# Side-chain changes in a nanobody against an Imm33 domain protein

The target is a bacterial immunity protein Imm33 domain-containing protein.

Target sequence: MSKKFKLRADEIKDVAKGCGGCIATDMITVHGKKVGYMYRDEPRNDMDSGWCFMWGKESEKYMDDPSNHEIYDVNTIANYSPDIVEFLDAPYGSAFERNAEGKLVEIDD

Starting nanobody, numbered sequentially along the chain: QVQLQESGGGLVQPGGSLRLSCAASGSISSFLFTGWYRQPPGKQREWVATIIIIGWISYADSVKGRFAISRDNAKNTVYLQMNDLKPEDTAVYYCNALRLKSVSWGQGTQVTVSS

The predicted pose of the binder on its target:
Amino acid sequence: MSKKFKLRADEIKDVAKGCGGCIATDMITVHGKKVGYMYRDEPRNDMDSGWCFMWGKESEKYMDDPSNHEIYDVNTIANYSPDIVEFLDAPYGSAFERNAEGKLVEIDD
Amino acid sequence: QVQLQESGGGLVQPGGSLRLSCAASGSISSFLFTGWYRQPPGKQREWVATIIIIGWISYADSVKGRFAISRDNAKNTVYLQMNDLKPEDTAVYYCNALRLKSVSWGQGTQVTVSS
């Protein structure tokens, strides 16, 4: 319903406009965590980028609750985690995970 | 971790119907997405349908109006209802799912549409 986002709408800058929509967990947008896992599925419609973003440390119980997820513009998520921008053109099926050094790196699956 | 197993394939005449099942070894309520793909003989695997955790459903153009994806969280099962089947629907059908940071695939079930 109404979520208290870490960034206000007037704080969102155009860093990844035109990339389409995505699904992400509230750990990023409400709790301010950086993207720790991202996966690109095939787009569901013309407005969908296919991207899914999560903190990567969410519990199973957290993930079970659909209200902990939301559809966003990819640009919105890129404002919370700008280091995703360089990977947004990756082929469908690509996955990236944040390593111990804090960098997103491509992984299998 | 989560194991997926498809069932419900078989031989069917054109115009017929089949319902495929994708049974999971654990809860499907945390599946961020789950979907169906198919691999026709001699061709690359292609996407068929997806349902995501918030309830959005999407279909490939070639199956819209004929196929319906659904899920039953109580039975840990995802379904693909296939109606008005055509010879070009002949393929091995696979289900997949993303849970947490793991994408799982089933082993596939053969669907053959032939007169």

All structures and binding effects here are computed, and none comes from an experiment.

## Mutant 1: W56L and L98A

Problem: In the binder, W56 (CDR2) rests on the target's I71, and L98 (CDR3) on the target's Y37, Y39 and C52. Is this mutant likely to gain or lose affinity relative to the starting design?

Solution: It is likely to lose affinity, and the starting design stays. No reliable pose emerges. Both replacements are smaller and probably leave hydrophobic surface uncovered, though their effects cannot be separated.

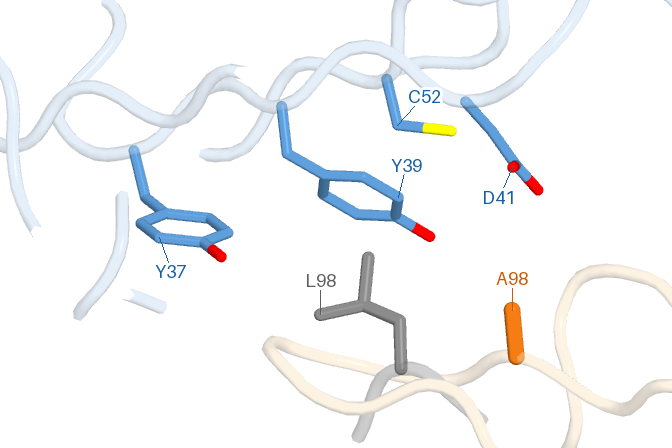
L98A beside the target's Y37, Y39, D41 and C52, with the old side chain gray, the new one orange and target residues blue. Only one of the repeated predictions is pictured each time, with dashes for its possible hydrogen bonds; the description keeps to bonds found in a majority of the models.

## Mutant 2: S27E, L32R and L100F

Problem: In CDR1, S27 grazes the target's E60, while L32 lies against the target's I23, C52 and H69. L100 in CDR3 meets the target's M63. Do these changes impair binding?

Solution: Yes, predicted binding is impaired, so they are dropped. The model cannot place the binder with confidence. Arginine may bury a charge in a largely nonpolar patch, and glutamate may repel the target's E60.

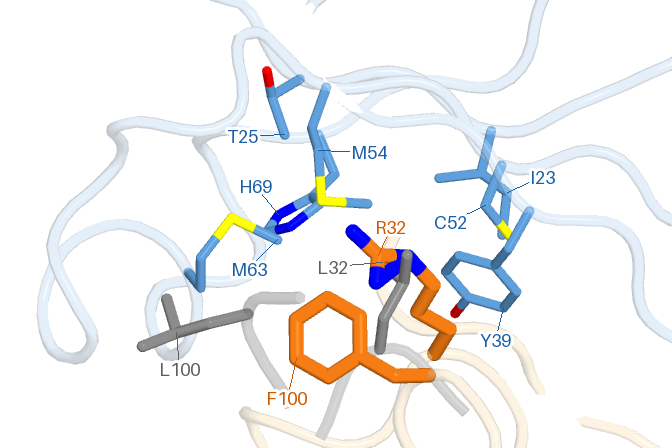
L32R and L100F with the target's I23, C52, M54, M63 and H69.

## Mutant 3: L32M

Problem: This time L32, against the target's I23, C52 and H69, changes alone. Would the mutant bind more weakly or more strongly than the best design so far?

Solution: More strongly, the prediction says, and L32M is carried forward. Methionine keeps the target's I23 and C52 and reaches its A24 and M54, while contact with its H69 comes and goes between models. A longer, unbranched nonpolar chain probably follows this surface better.

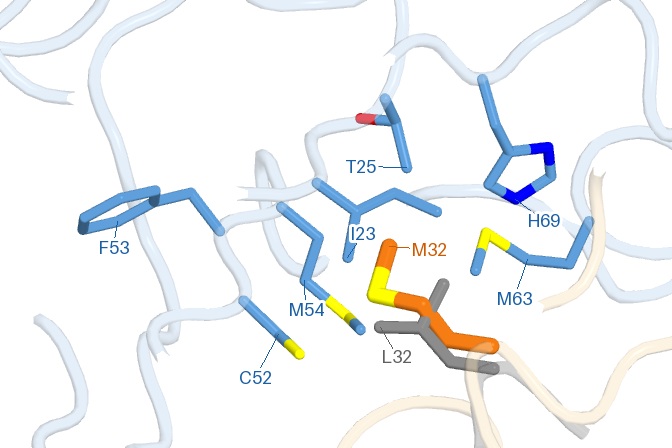
L32M among the target's I23, C52, M54 and H69.

## Mutant 4: I54K and K101E

Problem: I54 in CDR2 covers the target's H69 and I71. K101 in CDR3 lies along the target's Y37 and G56 and forms a salt bridge with its E97. Would these changes count as affinity maturation?

Solution: No, they sharply erode predicted affinity and are discarded. No dependable complex is modelled. Plausibly, E101 turns attraction to the target's E97 into repulsion, while K54 brings charge to a hydrophobic contact.

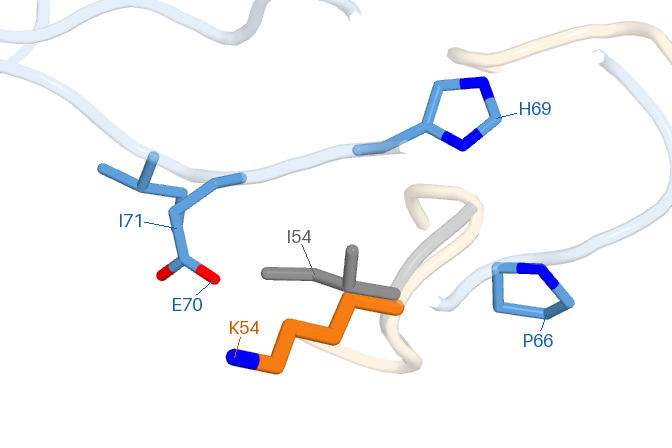
I54K laid onto the earlier design's pose, near the target's P66, H69, E70 and I71.

## Mutant 5: I52E, R99P and L100R

Problem: I52 in CDR2 touches the target's I23, R44 and I71. In CDR3, R99 pairs with the target's E60 and L100 rests on its M63. Do these changes weaken binding?

Solution: Yes, computed binding is much weaker, with no trustworthy pose, and none is kept. Proline cannot form the salt bridge and may distort the loop. The other two changes put charges against nonpolar side chains, which could also contribute.

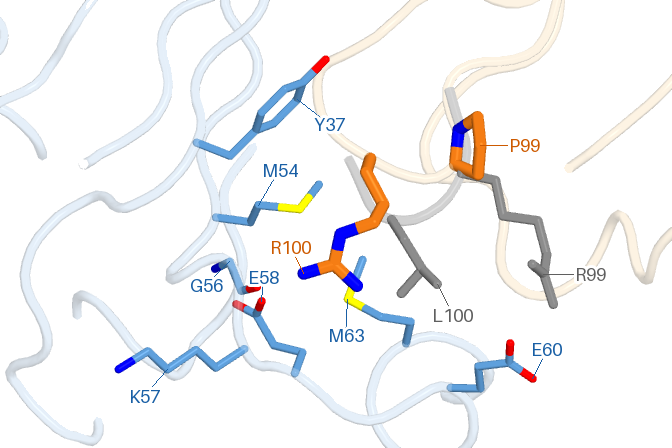
L100R and R99P laid onto the earlier design's pose, near the target's Y37, M54, E60 and M63.

## Mutant 6: F33Y

Problem: F33 in CDR1 sits against the target's Y39, D41 and C52. Assess whether tyrosine here is likely to gain or lose affinity.

Solution: It is likely to lose affinity, so F33 stays. Tyrosine touches the same three residues, but elsewhere the binder's W47 and I52 lose the target's E42 and R44, respectively. The added hydroxyl may be awkward to bury, though the contacts do not establish this.

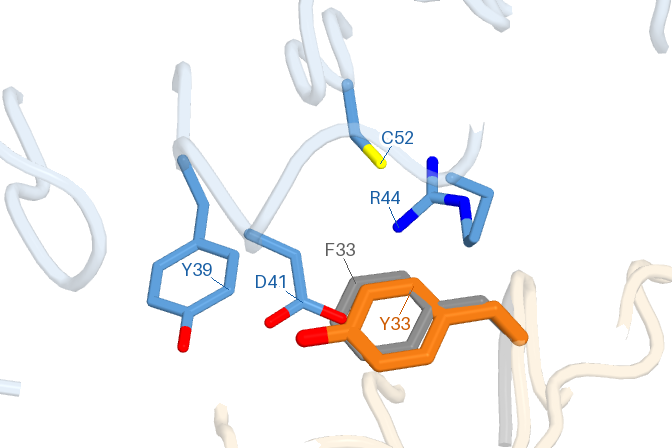
F33Y with the target's Y39, D41, R44 and C52.

## Mutant 7: T34A and S58T

Problem: T34 in CDR1 has no consistent contact with the target, and S58 in CDR2 leans on the target's R44. Does this pair impair binding?

Solution: No, it improves predicted binding, and both changes join L32M. A34 makes no regular contact either, and T58 still meets the target's R44. The binder's K101 gains a hydrogen bond to the target's G56 backbone, while its W47 and I52 lose the target's E42 and R44. Threonine's extra methyl may suit arginine's aliphatic stem, but neither change can be credited alone.

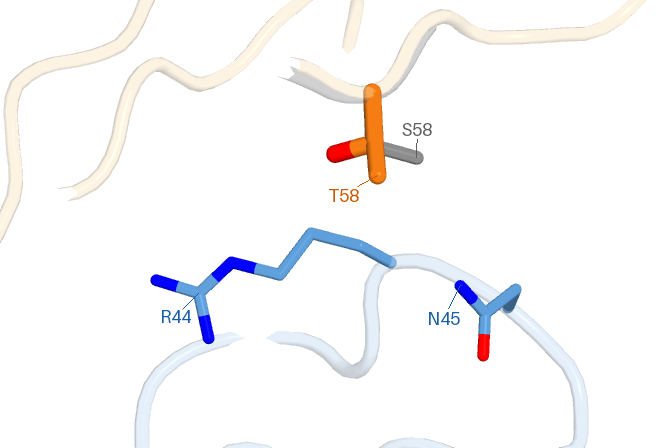
S58T beside the target's R44 and N45.

## Mutant 8: S102R

Problem: S102 in CDR3 only brushes the target's Y37. Would the mutant bind more weakly or more strongly than the best design so far?

Solution: More weakly, by prediction, so serine remains. Arginine skims the target's Y37 and D109 without forming a salt bridge, and the binder's I52 regains the target's R44. These contacts do not explain the loss.

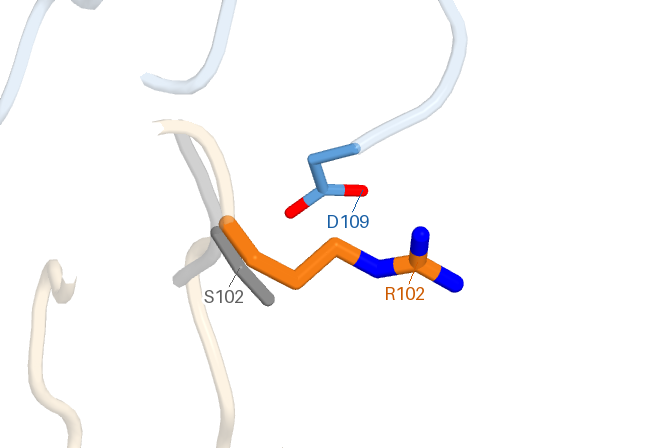
S102R near the target's D109.

## Mutant 9: S27Y and I53V

Problem: S27 now has no lasting target contact, while I53 in CDR2 lies on the target's P66 and H69. Would these changes mature affinity?

Solution: No, they erode computed affinity and are set aside. Y27 finds no steady partner, and V53 keeps both of isoleucine's. However, the binder's M32 loses the target's H69, and its K101 loses the hydrogen bond to the target's G56. The shorter valine may loosen the fit, although tyrosine could also be responsible.

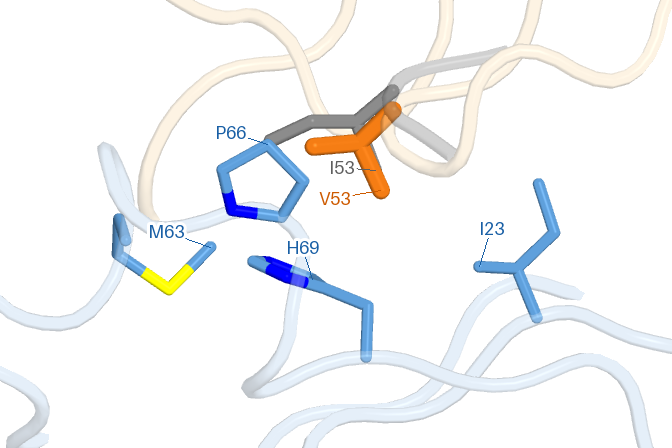
I53V with the target's I23, M63, P66 and H69.

## Mutant 10: S29N, M32L and T50Y

Problem: S29 in CDR1 lightly touches the target's M63 and D64. M32 spans the target's I23, A24, C52, M54 and H69, and T50 in CDR2 meets its R44. Do these changes weaken binding?

Solution: Yes, predicted binding falls steeply, and all three are rejected. The pose becomes uncertain. Restoring leucine undoes an earlier gain, but the starting design docks with leucine there, so crowding by Y50 or N29 probably adds to the loss.

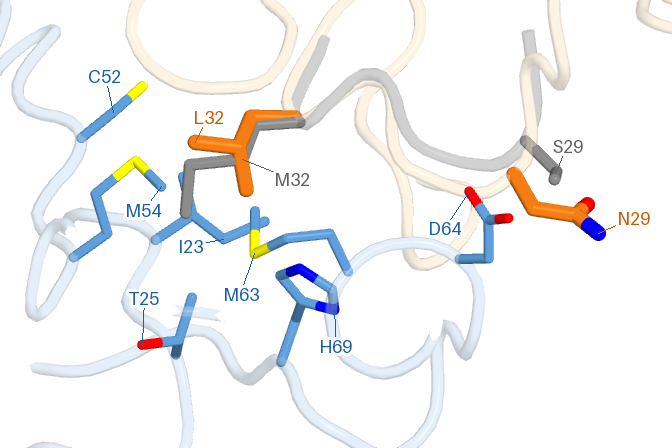
M32L and S29N with the target's I23, C52, M54, M63, D64 and H69.

## Mutant 11: L98Y

Problem: L98 nestles against the target's Y37 and C52. Is tyrosine here likely to gain or lose affinity?

Solution: It is likely to lose a great deal, so leucine stays. No convincing pose is found. Because this change comes alone, it shows that position 98 is sensitive: the site probably suits leucine's shape and cannot take a long ring with a polar tip.

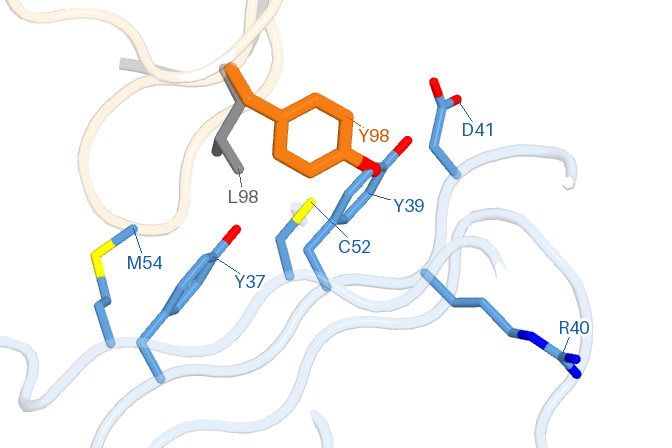
L98Y laid onto the earlier design's pose, among the target's Y37, Y39, D41, C52 and M54.

## Mutant 12: F31M, W56I and R99K

Problem: F31 in CDR1 makes no persistent target contact. W56 rests on the target's I71, and R99 forms a salt bridge with its E60. Do these changes impair binding?

Solution: No, modelled binding improves, and all three are carried forward. K99 preserves the salt bridge, I56 only grazes the target's I71, and M31 has no steady partner. The binder's W47 and I52 recover the target's E42 and R44, while its M32 loses the target's A24 and H69.

The source of the gain is unclear. Tryptophan at 56 appears dispensable, which makes L98A the likelier cause of the loss in mutant 1.

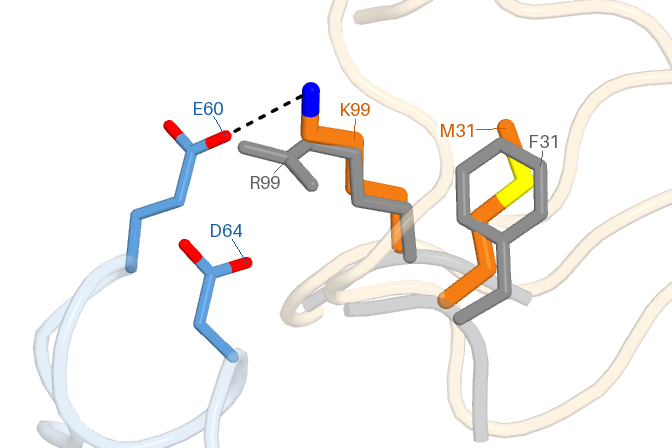
R99K and F31M with the target's E60 and D64.

## Mutant 13: I54D, L98I and K99I

Problem: I54 covers the target's H69 and I71, L98 contacts its Y37, C52 and M54, and K99 pairs with its E60. Would the mutant bind more weakly or more strongly than the best design so far?

Solution: Far more weakly, the model suggests, and it is abandoned. No pose is well supported. D54 puts charge on a hydrophobic contact, I99 cannot form the salt bridge, and I98 branches closer to the backbone than leucine. Any of these could matter.

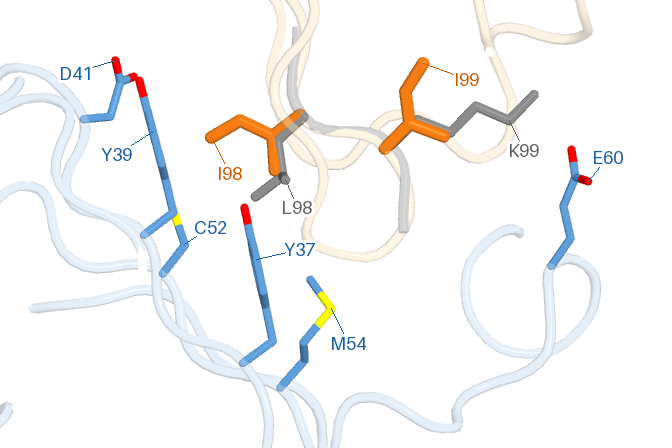
L98I and K99I laid onto the earlier design's pose, near the target's Y37, C52, M54 and E60.

## Mutant 14: F33L, L98F and S102T

Problem: F33 contacts the target's Y39, D41 and C52, and L98 its Y37, C52 and M54. S102 skims the target's Y37 and D109. Would these changes count as affinity maturation?

Solution: No, predicted affinity drops greatly, and none is retained. The binder's placement is unreliable. Positions 33 and 98 both border the target's C52, and swapping their ring and branched chain probably spoils the fit, though S102T cannot be excluded.

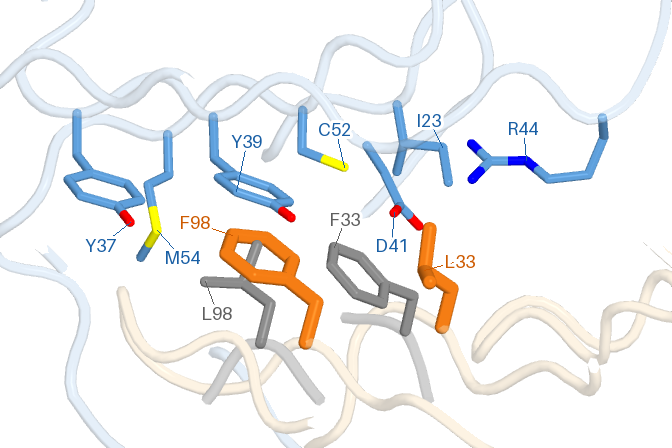
L98F and F33L with the target's Y37, Y39, D41, C52 and M54.

## Mutant 15: I53V and L98W

Problem: I53 lies on the target's P66 and H69, and L98 on its Y37, C52 and M54. Does this pair weaken binding?

Solution: Yes, computed binding weakens severely, leaving no credible pose, and the pair is dropped. I53V accompanies a milder loss in mutant 9, whereas L98Y alone causes a large one, so the bulky tryptophan is the main suspect.

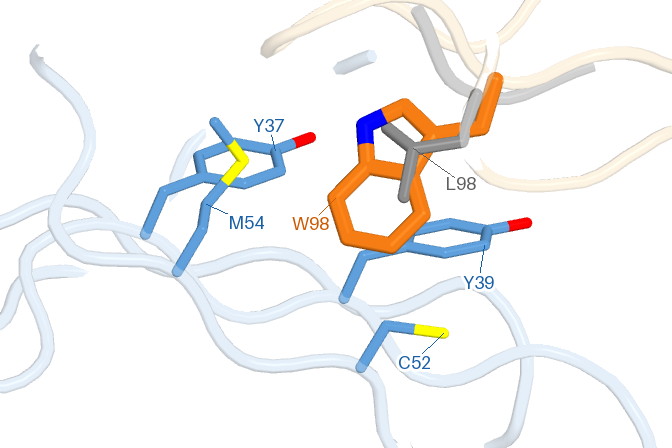
L98W among the target's Y37, Y39, C52 and M54.

## Mutant 16: L100I and K101L

Problem: L100 rests on the target's M63. K101 lies along the target's Y37 and G56, hydrogen bonds to that glycine's backbone and forms a salt bridge with the target's E97. Assess whether this mutant is likely to gain or lose affinity.

Solution: It is likely to lose much of its affinity and is not kept. The complex cannot be modelled with confidence. Leucine at 101, like glutamate earlier, lacks the positive charge that pairs with the target's E97, although L100I may share the blame.

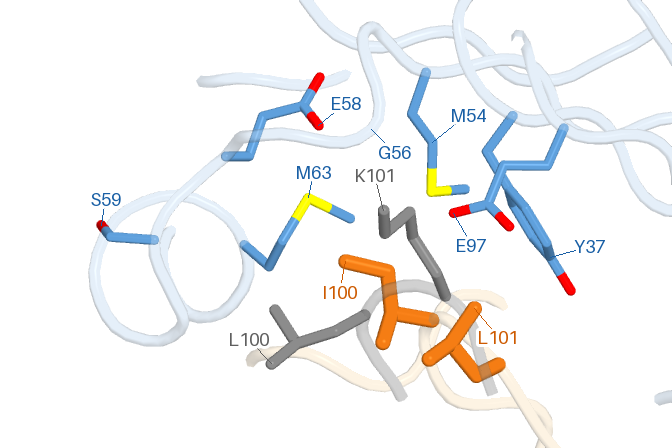
K101L and L100I with the target's Y37, G56, M63 and E97.

## The best design

Mutant 12 is the best overall, carrying F31M, L32M, T34A, W56I, S58T and R99K. It is predicted to bind far better than the starting design, with a confidently modelled interface.

Final sequence: QVQLQESGGGLVQPGGSLRLSCAASGSISSMMFAGWYRQPPGKQREWVATIIIIGIITYADSVKGRFAISRDNAKNTVYLQMNDLKPEDTAVYYCNALKLKSVSWGQGTQVTVSS

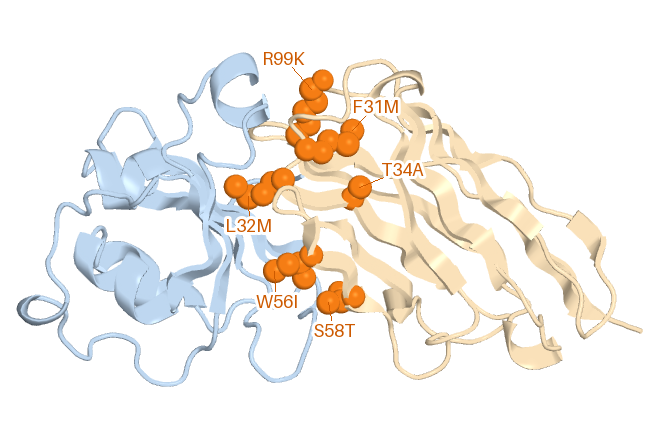
The whole final complex, with the target pale blue, the binder pale orange and side chains that differ from the start as orange spheres.

## What this target wants from a binder

The predictions favor closely fitted nonpolar side chains around the target's C52: methionine at binder position 32, phenylalanine at 33 and leucine at 98. Single changes support each choice, and every mutant that replaces L98 fares worse.

Evidence elsewhere comes mostly from combined changes. It favors isoleucines at 52 to 54 over the target's I23, P66, H69 and I71, leucine at 100 on its M63, and small threonines at 50 and 58 beside its R44. Positive charges at 99 and 101 pair with the target's E60 and E97. The binder's S29 and framework Y37 add hydrogen bonds to the target's D64 and D41, while position 56 needs no large ring.

The predictions argue against charges on the nonpolar contacts, aromatic rings at 98, tyrosine at 33 and removing the positive charge at 99 or 101. Added positive charge does not necessarily help on this acidic target, as S102R shows.